Target, an NFACT RNA-binding domain-containing protein: MEQFAKKLRDLFRHKKAIGWDDIFLLKIGRHFRFGKNKVIVGRNQLENQMIQEKKLEMDYIFEVPDCGSPFTLLQGPKTKKAVEMAARITARYSDNKDKVVLVKYGRNRPVKKILVTPAEQSEVDRLNLTL

Starting antibody Fv, with each chain numbered sequentially: VH: QVQLTESGPGLVAPSQSLSITCTVSGFSLTISSLHWVRQPPGKGLEWLVVIDKDGETYYNSALKSRLSISKDNSKSQVFLKMNSLQTDDTAMYYCARIESNKYWGQGTTLTVSS VL: DIELTQSPATLSVTPGDSVSLSCRASQSDNILIHWYQQKSHESPRLLIKYNYVRESGIPSRFSGSGSGTDFTLSINSVETEDFGMYFCQQDSGDTYTFGGGTKLEIK

Modelled complex:
């Protein structure tokens, strides 16, 4: 499928060592490219669980507490801007509709906290690998 | 419409165990964490424990050996147990959802007295 | 665990005075502080969340400030209804802690 092929080309362009979990992850969730960073967002509870199972050791995970929330992975360099963007995307796809949203994140457990404004539609559309 | 209601025994003898229940409505325990906080008479608030949406638990380290928390998502209930009660465990016990919005129950009083 | 130290323990003021209540954290790892008011026989009432965000319905005379390890709740022109206990709370990790409280009382 053209959407999968586009995601696969992006993966090869940005990662030298590609495993089976990387390929599996292309089939599920929403995929965004932010410079050297890849953001993967679950669309439902099943995808959230599958993404959690395929998380690599150095990936950061993101979720919004106390509401319906995607399970989000951040791959690539863990800069302040990358963490902020992943948190803003996570907040956008959560059920929390506040202007300012607390997002939990971390490498192993989502225990760190960042306060963000949700990403705008134009931002996520620009970063979306399938469109 | 978020509501939290604590229920417990009121009076318990020293060395016995506490069991109190928080019943919630207006949200699901499958998406929210729930906390227990106590307040001895005339004193400040002391955080006790949290159980998160996935059932992971985190305890006040000073009390961890005596506390346990569990939940039943289908009944919308969270259970706090505390062993080896002493008179200084006398307090108001609150359940709360406080990770995003700050919702508190009305509390339930526990008196530990012989 | 992060410890919170509130000072002073008691603050005696005349209505109309402006006051500052201090909350100091033992660590500086991006601390988020919430401020509660508690009157006798009531559950805590949230005033300020995330260091400086006023909760809906809270009078504008209440404000929060601070960063790092030092945080302040300010009350401009204290009113008689403001007397009671004030607690700060942090939620910057897996555990949650409250300060010891400041009692605001009439002089």
């Amino acid at each position: 499928m053209e959407q999968f092929a586009k995601k696969l080309r992006d993966l090869f362009r940005h990662k030298k060592a590609i495993g089976w979990d990387d390929i599996f992850l292309l089939k599920i969730g929403r995929h965004f490219r932010f410079g050297k960073n890849k953001v993967i967002v679950g669309r439902n509870q099943l995808e959230n669980q599958m993404i959690q199972e395929k998380k690599l050791e150095m990936d950061y995970i993101f979720e919004v507490p106390d509401c319906g929330s995607p399970f989000t992975l951040l791959q690539g360099p863990k800069t302040k801007k990358a963490v902020e963007m992943a948190a803003r995307i996570t907040a956008r796809y959560s059920d929390n509709k506040d202007k300012v949203v607390l997002v939990k994140y971390g490498r192993n457990r989502p225990v760190k906290k960042i306060l963000v404004t949700p990403a705008e539609q134009s931002e996520v559309d620009r970063l979306n690998l399938t469109l | 419409q978020v509501q939290l209601t604590e229920s417990g025994p009121g009076l318990v003898a020293p060395s016995q165990s506490l069991s109190i229940t928080c019943t919630v409505s207006g949200f699901s325990l499958t998406i929210s964490s729930l906390h227990w906080v106590r307040q001895p008479p005339g004193k400040g608030l002391e955080w006790l424990v949290v159980i998160d949406k996935d059932g992971e638990t985190y305890y006040n380290s000073a009390l961890k050996s005596r506390l346990s928390i569990s939940k039943d998502n289908s009944k919308s209930q969270v259970f706090l147990k505390m062993n080896s009660l002493q008179t200084d465990d006398t307090a108001m016990y609150y359940c709360a959802r406080i990770e995003s919005n700050k919702y508190w129950g009305q509390g339930t009083t526990l008196t530990v007295s012989s | 665990d992060i410890e919170l130290t509130q000072s002073p323990a008691t603050l005696s003021v005349t209505p109309g005075d402006s006051v500052s209540l201090s909350c100091r954290a033992s660590q500086s790892d991006n601390i988020l502080i919430h401020w509660y008011q508690q009157k006798s026989h009531e559950s805590p009432r949230l005033l300020i969340k995330y260091n400086y965000v006023r909760e809906s319905g809270i009078p504008s005379r209440f404000s929060g400030s601070g960063s790092g390890t030092d945080f302040t709740l300010s009350i401009n022109s204290v009113e008689t209804e403001d007397f009671g206990m004030y607690f700060c709370q942090q939620d910057s990790g897996d555990t949650y802690t409250f300060g010891g409280g400041t009692k605001l009382e009439i002089k």

The site on the target combined loop residues, including Pro65, Asp66, Cys67, Asn96 and Arg109, with strand residues Glu63, Leu102, Lys104, Val111, Lys113 and Leu115. In the starting design, heavy-chain CDR-H1 and CDR-H3 converged on Asp66, while CDR-H2 reached Glu63 and Arg109. The light chain lay against Leu102 and Leu115 and made polar contacts with Arg109 and Lys113. All structures and binding effects described here are model predictions, and experiments might show otherwise.

The starting design served as the first reference, meaning the best design so far, from which each variant was made and against which it was judged.

## Variant 1: heavy-chain S32Y

The heavy-chain replacement S32Y, in CDR-H1, was predicted to be severely damaging. Ser32 had rested against target Asp66, but with tyrosine the antibody could not be placed reliably on the target. An aromatic ring may have been too bulky where two binder loops closed around one target residue.

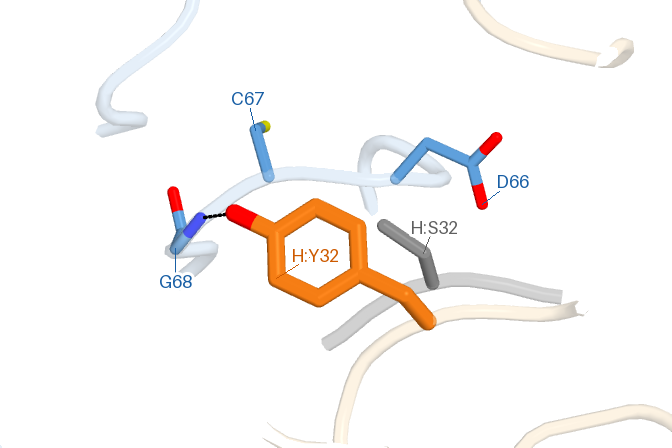
Heavy-chain S32Y beside target Asp66, Cys67 and Gly68, with the old side chain in gray, the new one in orange and target residues in blue. In every panel, a dashed line is a polar contact in that particular model; a bond that most other predictions lack is treated as absent in the text.

## Variant 2: heavy-chain S32G and light-chain Y50I

Combining heavy-chain S32G with light-chain Y50I was also predicted to be highly damaging, and no dependable binding arrangement emerged. Glycine removed the side chain that had touched target Asp66 and probably loosened the loop. In CDR-L2, isoleucine replaced a broad ring that had covered target Leu102 and Leu115. Either loss could have been responsible.

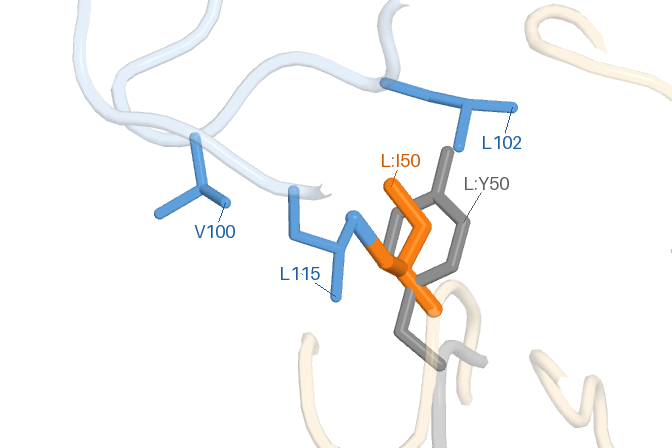
Light-chain Y50I with target Val100, Leu102 and Leu115.

## Variant 3: heavy-chain K53Q and light-chain G93S

Heavy-chain K53Q and light-chain G93S together had a strongly damaging predicted effect. Lys53, in CDR-H2, had formed a salt bridge with target Glu63, which neutral glutamine cannot reproduce. Gly93, in CDR-L3, had only grazed target Val111 and Lys113, although serine might have restricted its backbone. The variant's position on the target was uncertain, and the two effects could not be separated.

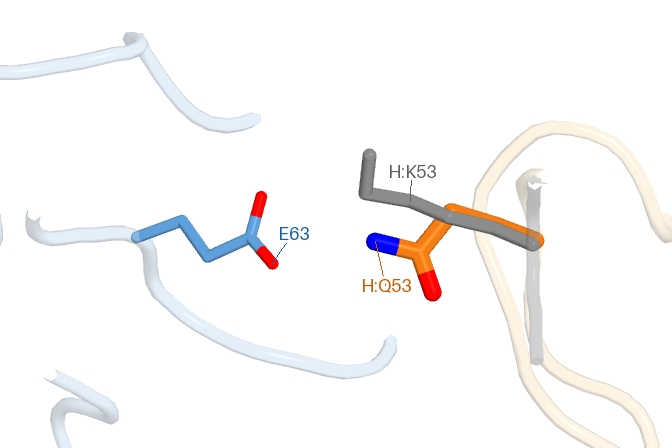
Heavy-chain K53Q with target Glu63.

## Variant 4: heavy-chain S32R and S100K

The heavy-chain pair S32R and S100K was predicted to be severely damaging. Both serines had contacted target Asp66, and Ser100, in CDR-H3, had also hydrogen-bonded to it through the backbone. Positive charges beside an aspartate might seem attractive, yet no convincing complex resulted. Charge complementarity helps only if the side chains fit, and one or both may not have done so.

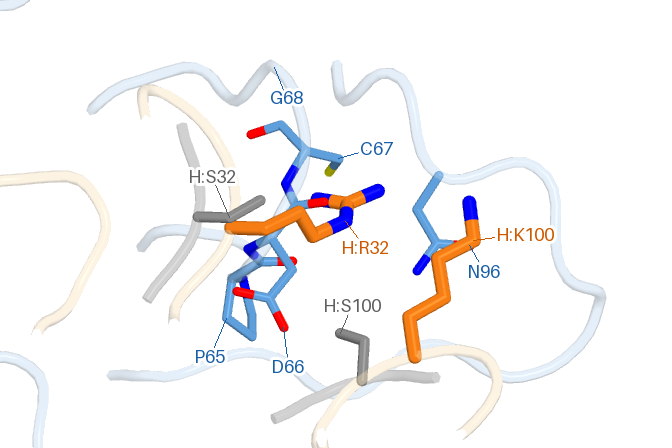
Heavy-chain S32R and S100K, laid onto the reference pose, with target Pro65, Asp66, Cys67, Gly68 and Asn96.

## Variant 5: heavy-chain S100L

On its own, heavy-chain S100L was predicted to be very damaging. Serine's contacts with target Asp66 gave way to an interface that could not be modelled with confidence. Leucine's branched, wholly nonpolar side chain may have been a poor match for the polar surroundings of Asp66 and Asn96.

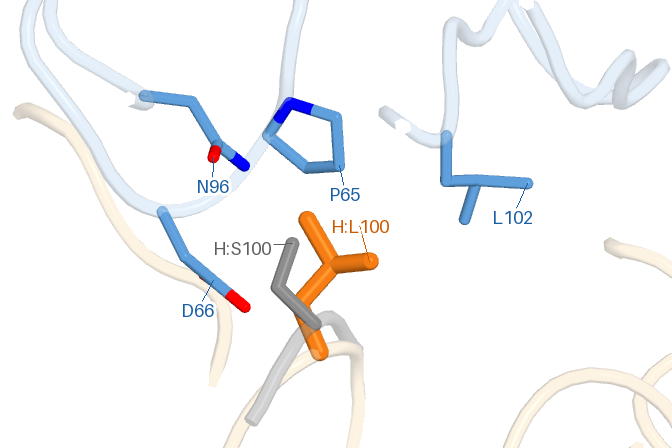
Heavy-chain S100L with target Pro65, Asp66, Asn96 and Leu102.

## Variant 6: heavy-chain E99K

The predictions found heavy-chain E99K, in CDR-H3, severely damaging. Glu99 had packed against target Pro65 and Asp66, made a backbone hydrogen bond to Asp66, and formed a salt bridge with Lys104. The variant had no trustworthy pose. Reversing the charge plausibly turned attraction to Lys104 into repulsion.

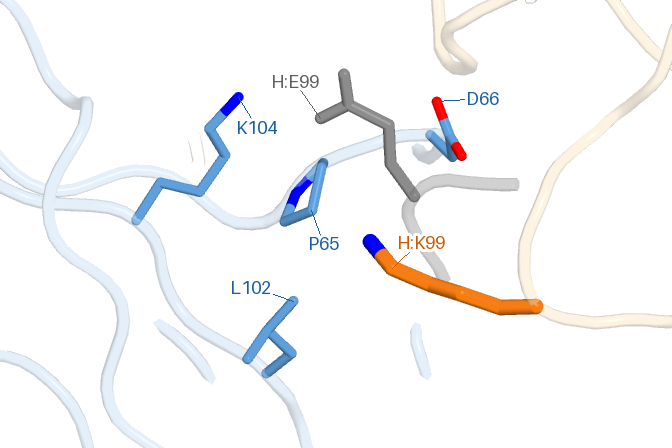
Heavy-chain E99K, laid onto the reference pose, with target Pro65, Asp66, Leu102 and Lys104.

## Variant 7: light-chain L32F

Light-chain L32F, in CDR-L1, was predicted to be tolerated, with no clear gain or loss. Leucine had merely brushed target Leu102 and Lys113, whereas phenylalanine packed against both and against Leu115. Light-chain Asn30 also gained a hydrogen bond to the Lys113 backbone. Why the added contacts brought no benefit was unclear, and the reference was kept.

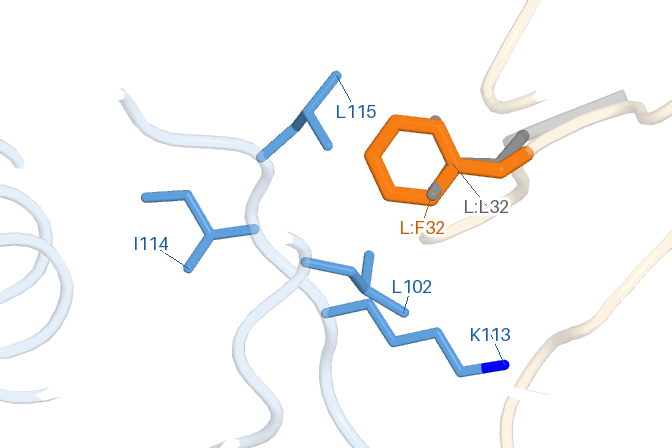
Light-chain L32F with target Leu102, Lys113, Ile114 and Leu115.

## Variant 8: heavy-chain E99Y

Heavy-chain E99Y was tolerated, leaving predicted binding essentially unchanged. Tyrosine retained the contacts with target Pro65 and Asp66 and exchanged the Lys104 salt bridge for packing against Lys104 and Leu102. Heavy-chain Ser33 and Arg97 gained hydrogen bonds to Asp66 while Ser100 lost its own, and Tyr58 lost its packing on target Arg109. The gains apparently offset the losses, so the salt bridge seemed replaceable. The reference stood.

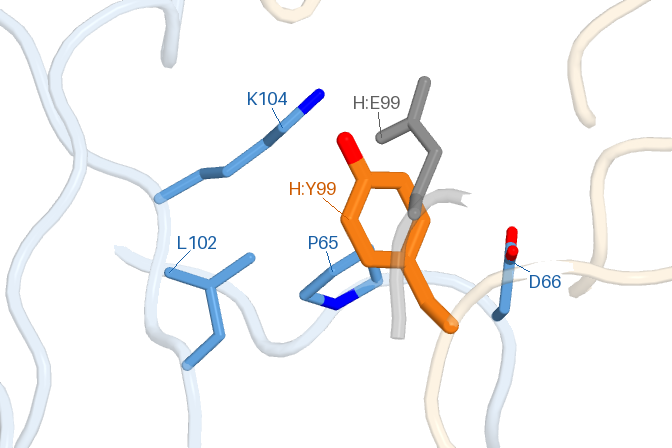
Heavy-chain E99Y with target Pro65, Asp66, Leu102 and Lys104.

## Variant 9: light-chain L32I

Light-chain L32I was predicted to be clearly advantageous. In place of leucine's glancing contacts with target Leu102 and Lys113, isoleucine packed against Leu115. Heavy-chain Tyr58 gained packing on target Val111, and light-chain Tyr50 on Val100, although light-chain Asp94 lost its salt bridge with Arg109. Moving the side-chain branch closer to the backbone may have let the antibody settle better onto these hydrophobic residues. This variant became the reference.

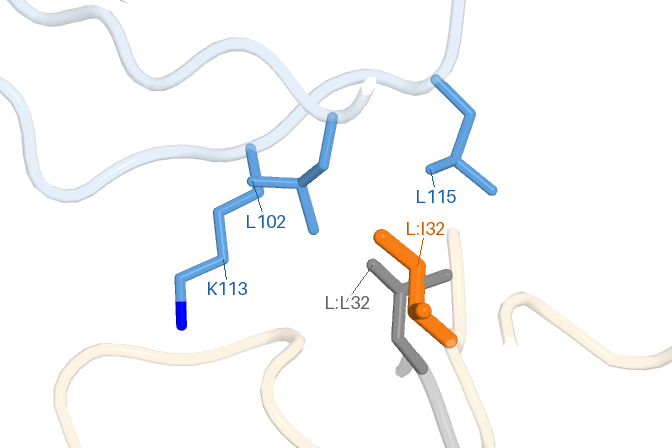
Light-chain L32I with target Leu102, Lys113 and Leu115.

## Variant 10: light-chain D91N

Light-chain D91N, in CDR-L3, was predicted to be tolerated but was no improvement, and it was not retained. Asparagine kept the backbone hydrogen bond to target Lys113 while losing aspartate's packing against it. Heavy-chain Glu99 switched its salt bridge from Lys104 to Lys113, perhaps compensating for the missing charge. It also lost its backbone hydrogen bond to target Asp66, which gained a bond from heavy-chain Ser32.

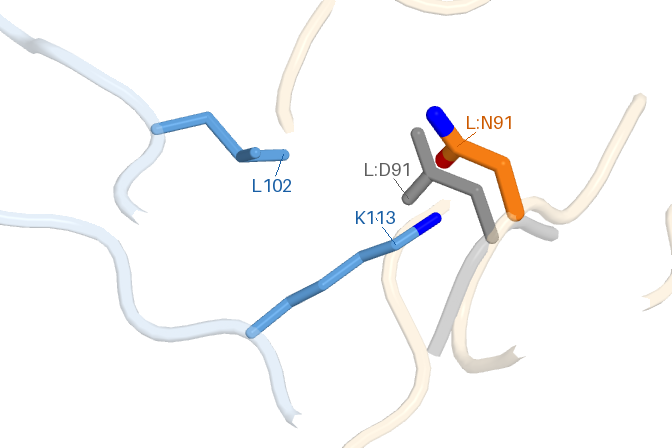
Light-chain D91N with target Leu102 and Lys113.

## Variant 11: heavy-chain S33H and light-chain I32Y

Pairing heavy-chain S33H with light-chain I32Y was predicted to be severely damaging. In CDR-H1, histidine preserved serine's backbone hydrogen bond to target Asp66. Tyrosine extended isoleucine's packing on Leu115 to Leu102, Lys113 and Ile114, and hydrogen-bonded to the Leu115 backbone. Salt bridges to Lys113 and Arg109 appeared elsewhere, but the packing on Val100 and Val111 that had accompanied L32I disappeared. These contacts did not explain so large a decline. Histidine may have crowded the Asp66 region, but neither replacement was tested alone.

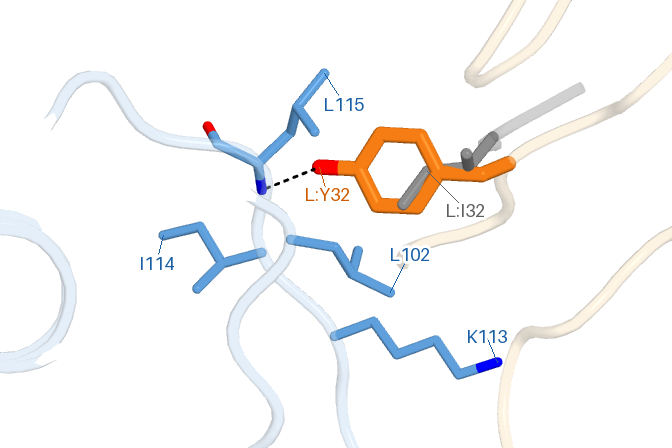
Light-chain I32Y with target Leu102, Lys113, Ile114 and Leu115.

## Variant 12: heavy-chain S100Y and N101R

For heavy-chain S100Y with N101R, both in CDR-H3, the predicted effect was plainly advantageous. In the reference, Ser100 had hydrogen-bonded to target Asn96 and, through its backbone, to Asp66. Tyrosine kept the backbone bond and packed across Asp66, Cys67 and Asn96, while heavy-chain Ser33 gained a further hydrogen bond to Asp66. Asn101 had only just reached target Asp98, and arginine made no persistent contact.

A flat ring with a polar tip may suit this surface better than leucine did, though an indirect contribution from arginine could not be excluded. Both replacements joined L32I in the new reference.

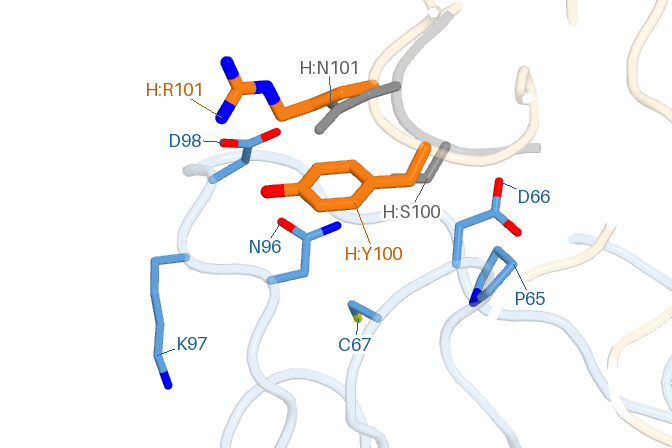
Heavy-chain S100Y and N101R with target Pro65, Asp66, Cys67, Asn96, Lys97 and Asp98.

## Variant 13: heavy-chain E99Q and light-chain Y96F

Heavy-chain E99Q combined with light-chain Y96F was predicted to be clearly damaging. Glutamine kept the Pro65 packing and the backbone bond to target Asp66, and removed a negative charge near that aspartate. However, it gave up the Lys104 salt bridge without the extra packing that tyrosine had supplied. In CDR-L3, phenylalanine lacked the hydroxyl that had bonded to target Lys113, and it scarcely met that residue. Either loss, or both, could have accounted for the decline.

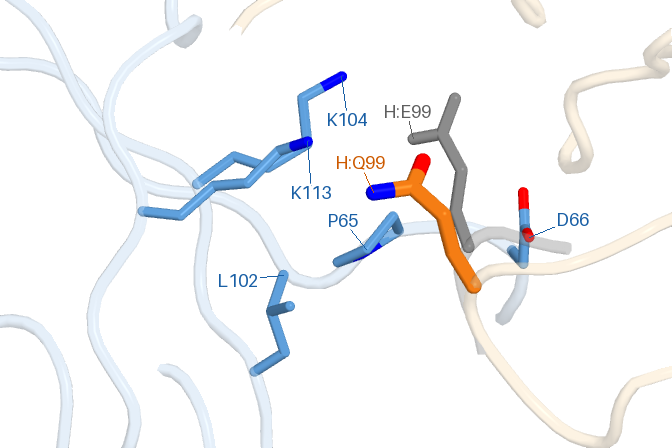
Heavy-chain E99Q with target Pro65, Asp66, Leu102, Lys104 and Lys113.

## Variant 14: light-chain T95V

Light-chain T95V, in CDR-L3, was predicted to be tolerated, with no appreciable effect. Neither threonine nor the similarly shaped valine made lasting contact with the target, which probably explains why the hydroxyl was dispensable. The reference was unchanged.

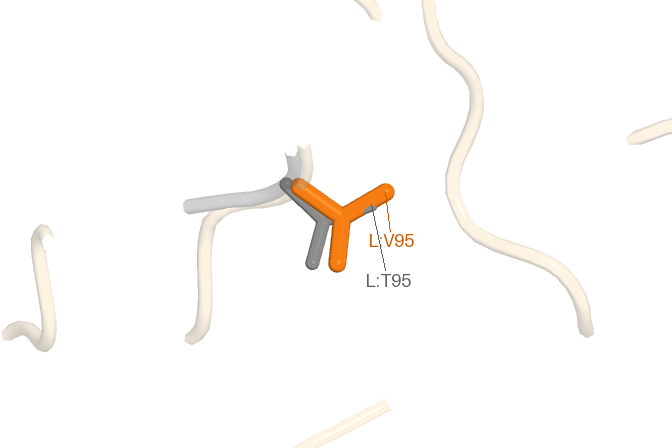
Light-chain T95V, with no target residue close enough to be drawn.

## What the target favors

The best design was variant 12, carrying light-chain L32I and heavy-chain S100Y and N101R. It had a confidently modelled interface and was predicted to bind far better than the starting design.

Final sequence: VH: QVQLTESGPGLVAPSQSLSITCTVSGFSLTISSLHWVRQPPGKGLEWLVVIDKDGETYYNSALKSRLSISKDNSKSQVFLKMNSLQTDDTAMYYCARIEYRKYWGQGTTLTVSS VL: DIELTQSPATLSVTPGDSVSLSCRASQSDNIIIHWYQQKSHESPRLLIKYNYVRESGIPSRFSGSGSGTDFTLSINSVETEDFGMYFCQQDSGDTYTFGGGTKLEIK

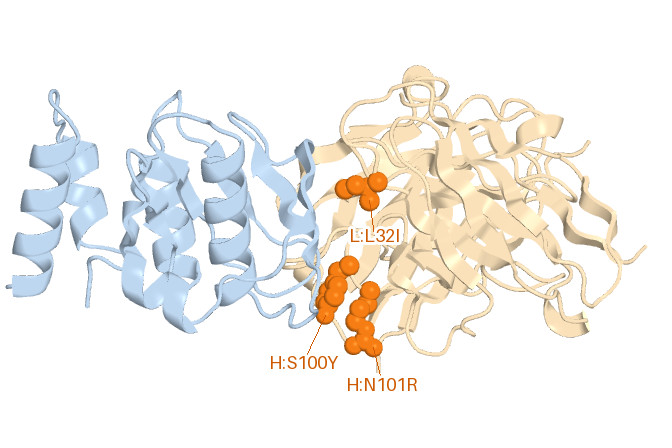
The final complex, with the target in pale blue, the binder in pale orange and side chains that differ from the start as orange spheres.

The predictions favor a close fit around target Asp66, with serines at heavy-chain 32 and 33 and backbone hydrogen bonds from heavy-chain 33, 99 and 100. Tyrosine at heavy-chain 100, tested alongside Arg101, is the preferred cover for Asp66, Cys67 and Asn96. On the hydrophobic patch of target Val100, Leu102 and Leu115, they favor light-chain Ile32 and Tyr50.

Around these contacts, the best model pairs heavy-chain Lys53 with target Glu63, heavy-chain Glu56 and Tyr58 with Arg109, and light-chain Asp91 and Tyr96 with Lys113, though Asn91 is tolerated. Heavy-chain 99 appears to need a side chain that engages Lys104, either by opposite charge or by aromatic packing.

The predictions argue against bulk at heavy-chain 32, leucine at heavy-chain 100 and positive charge at heavy-chain 99. Removing heavy-chain Lys53 or light-chain Tyr50 or Tyr96 also looks risky, although each was changed only in combination. Added contacts alone are an unreliable guide, since aromatic residues at light-chain 32 touched more of the target without improving predicted binding.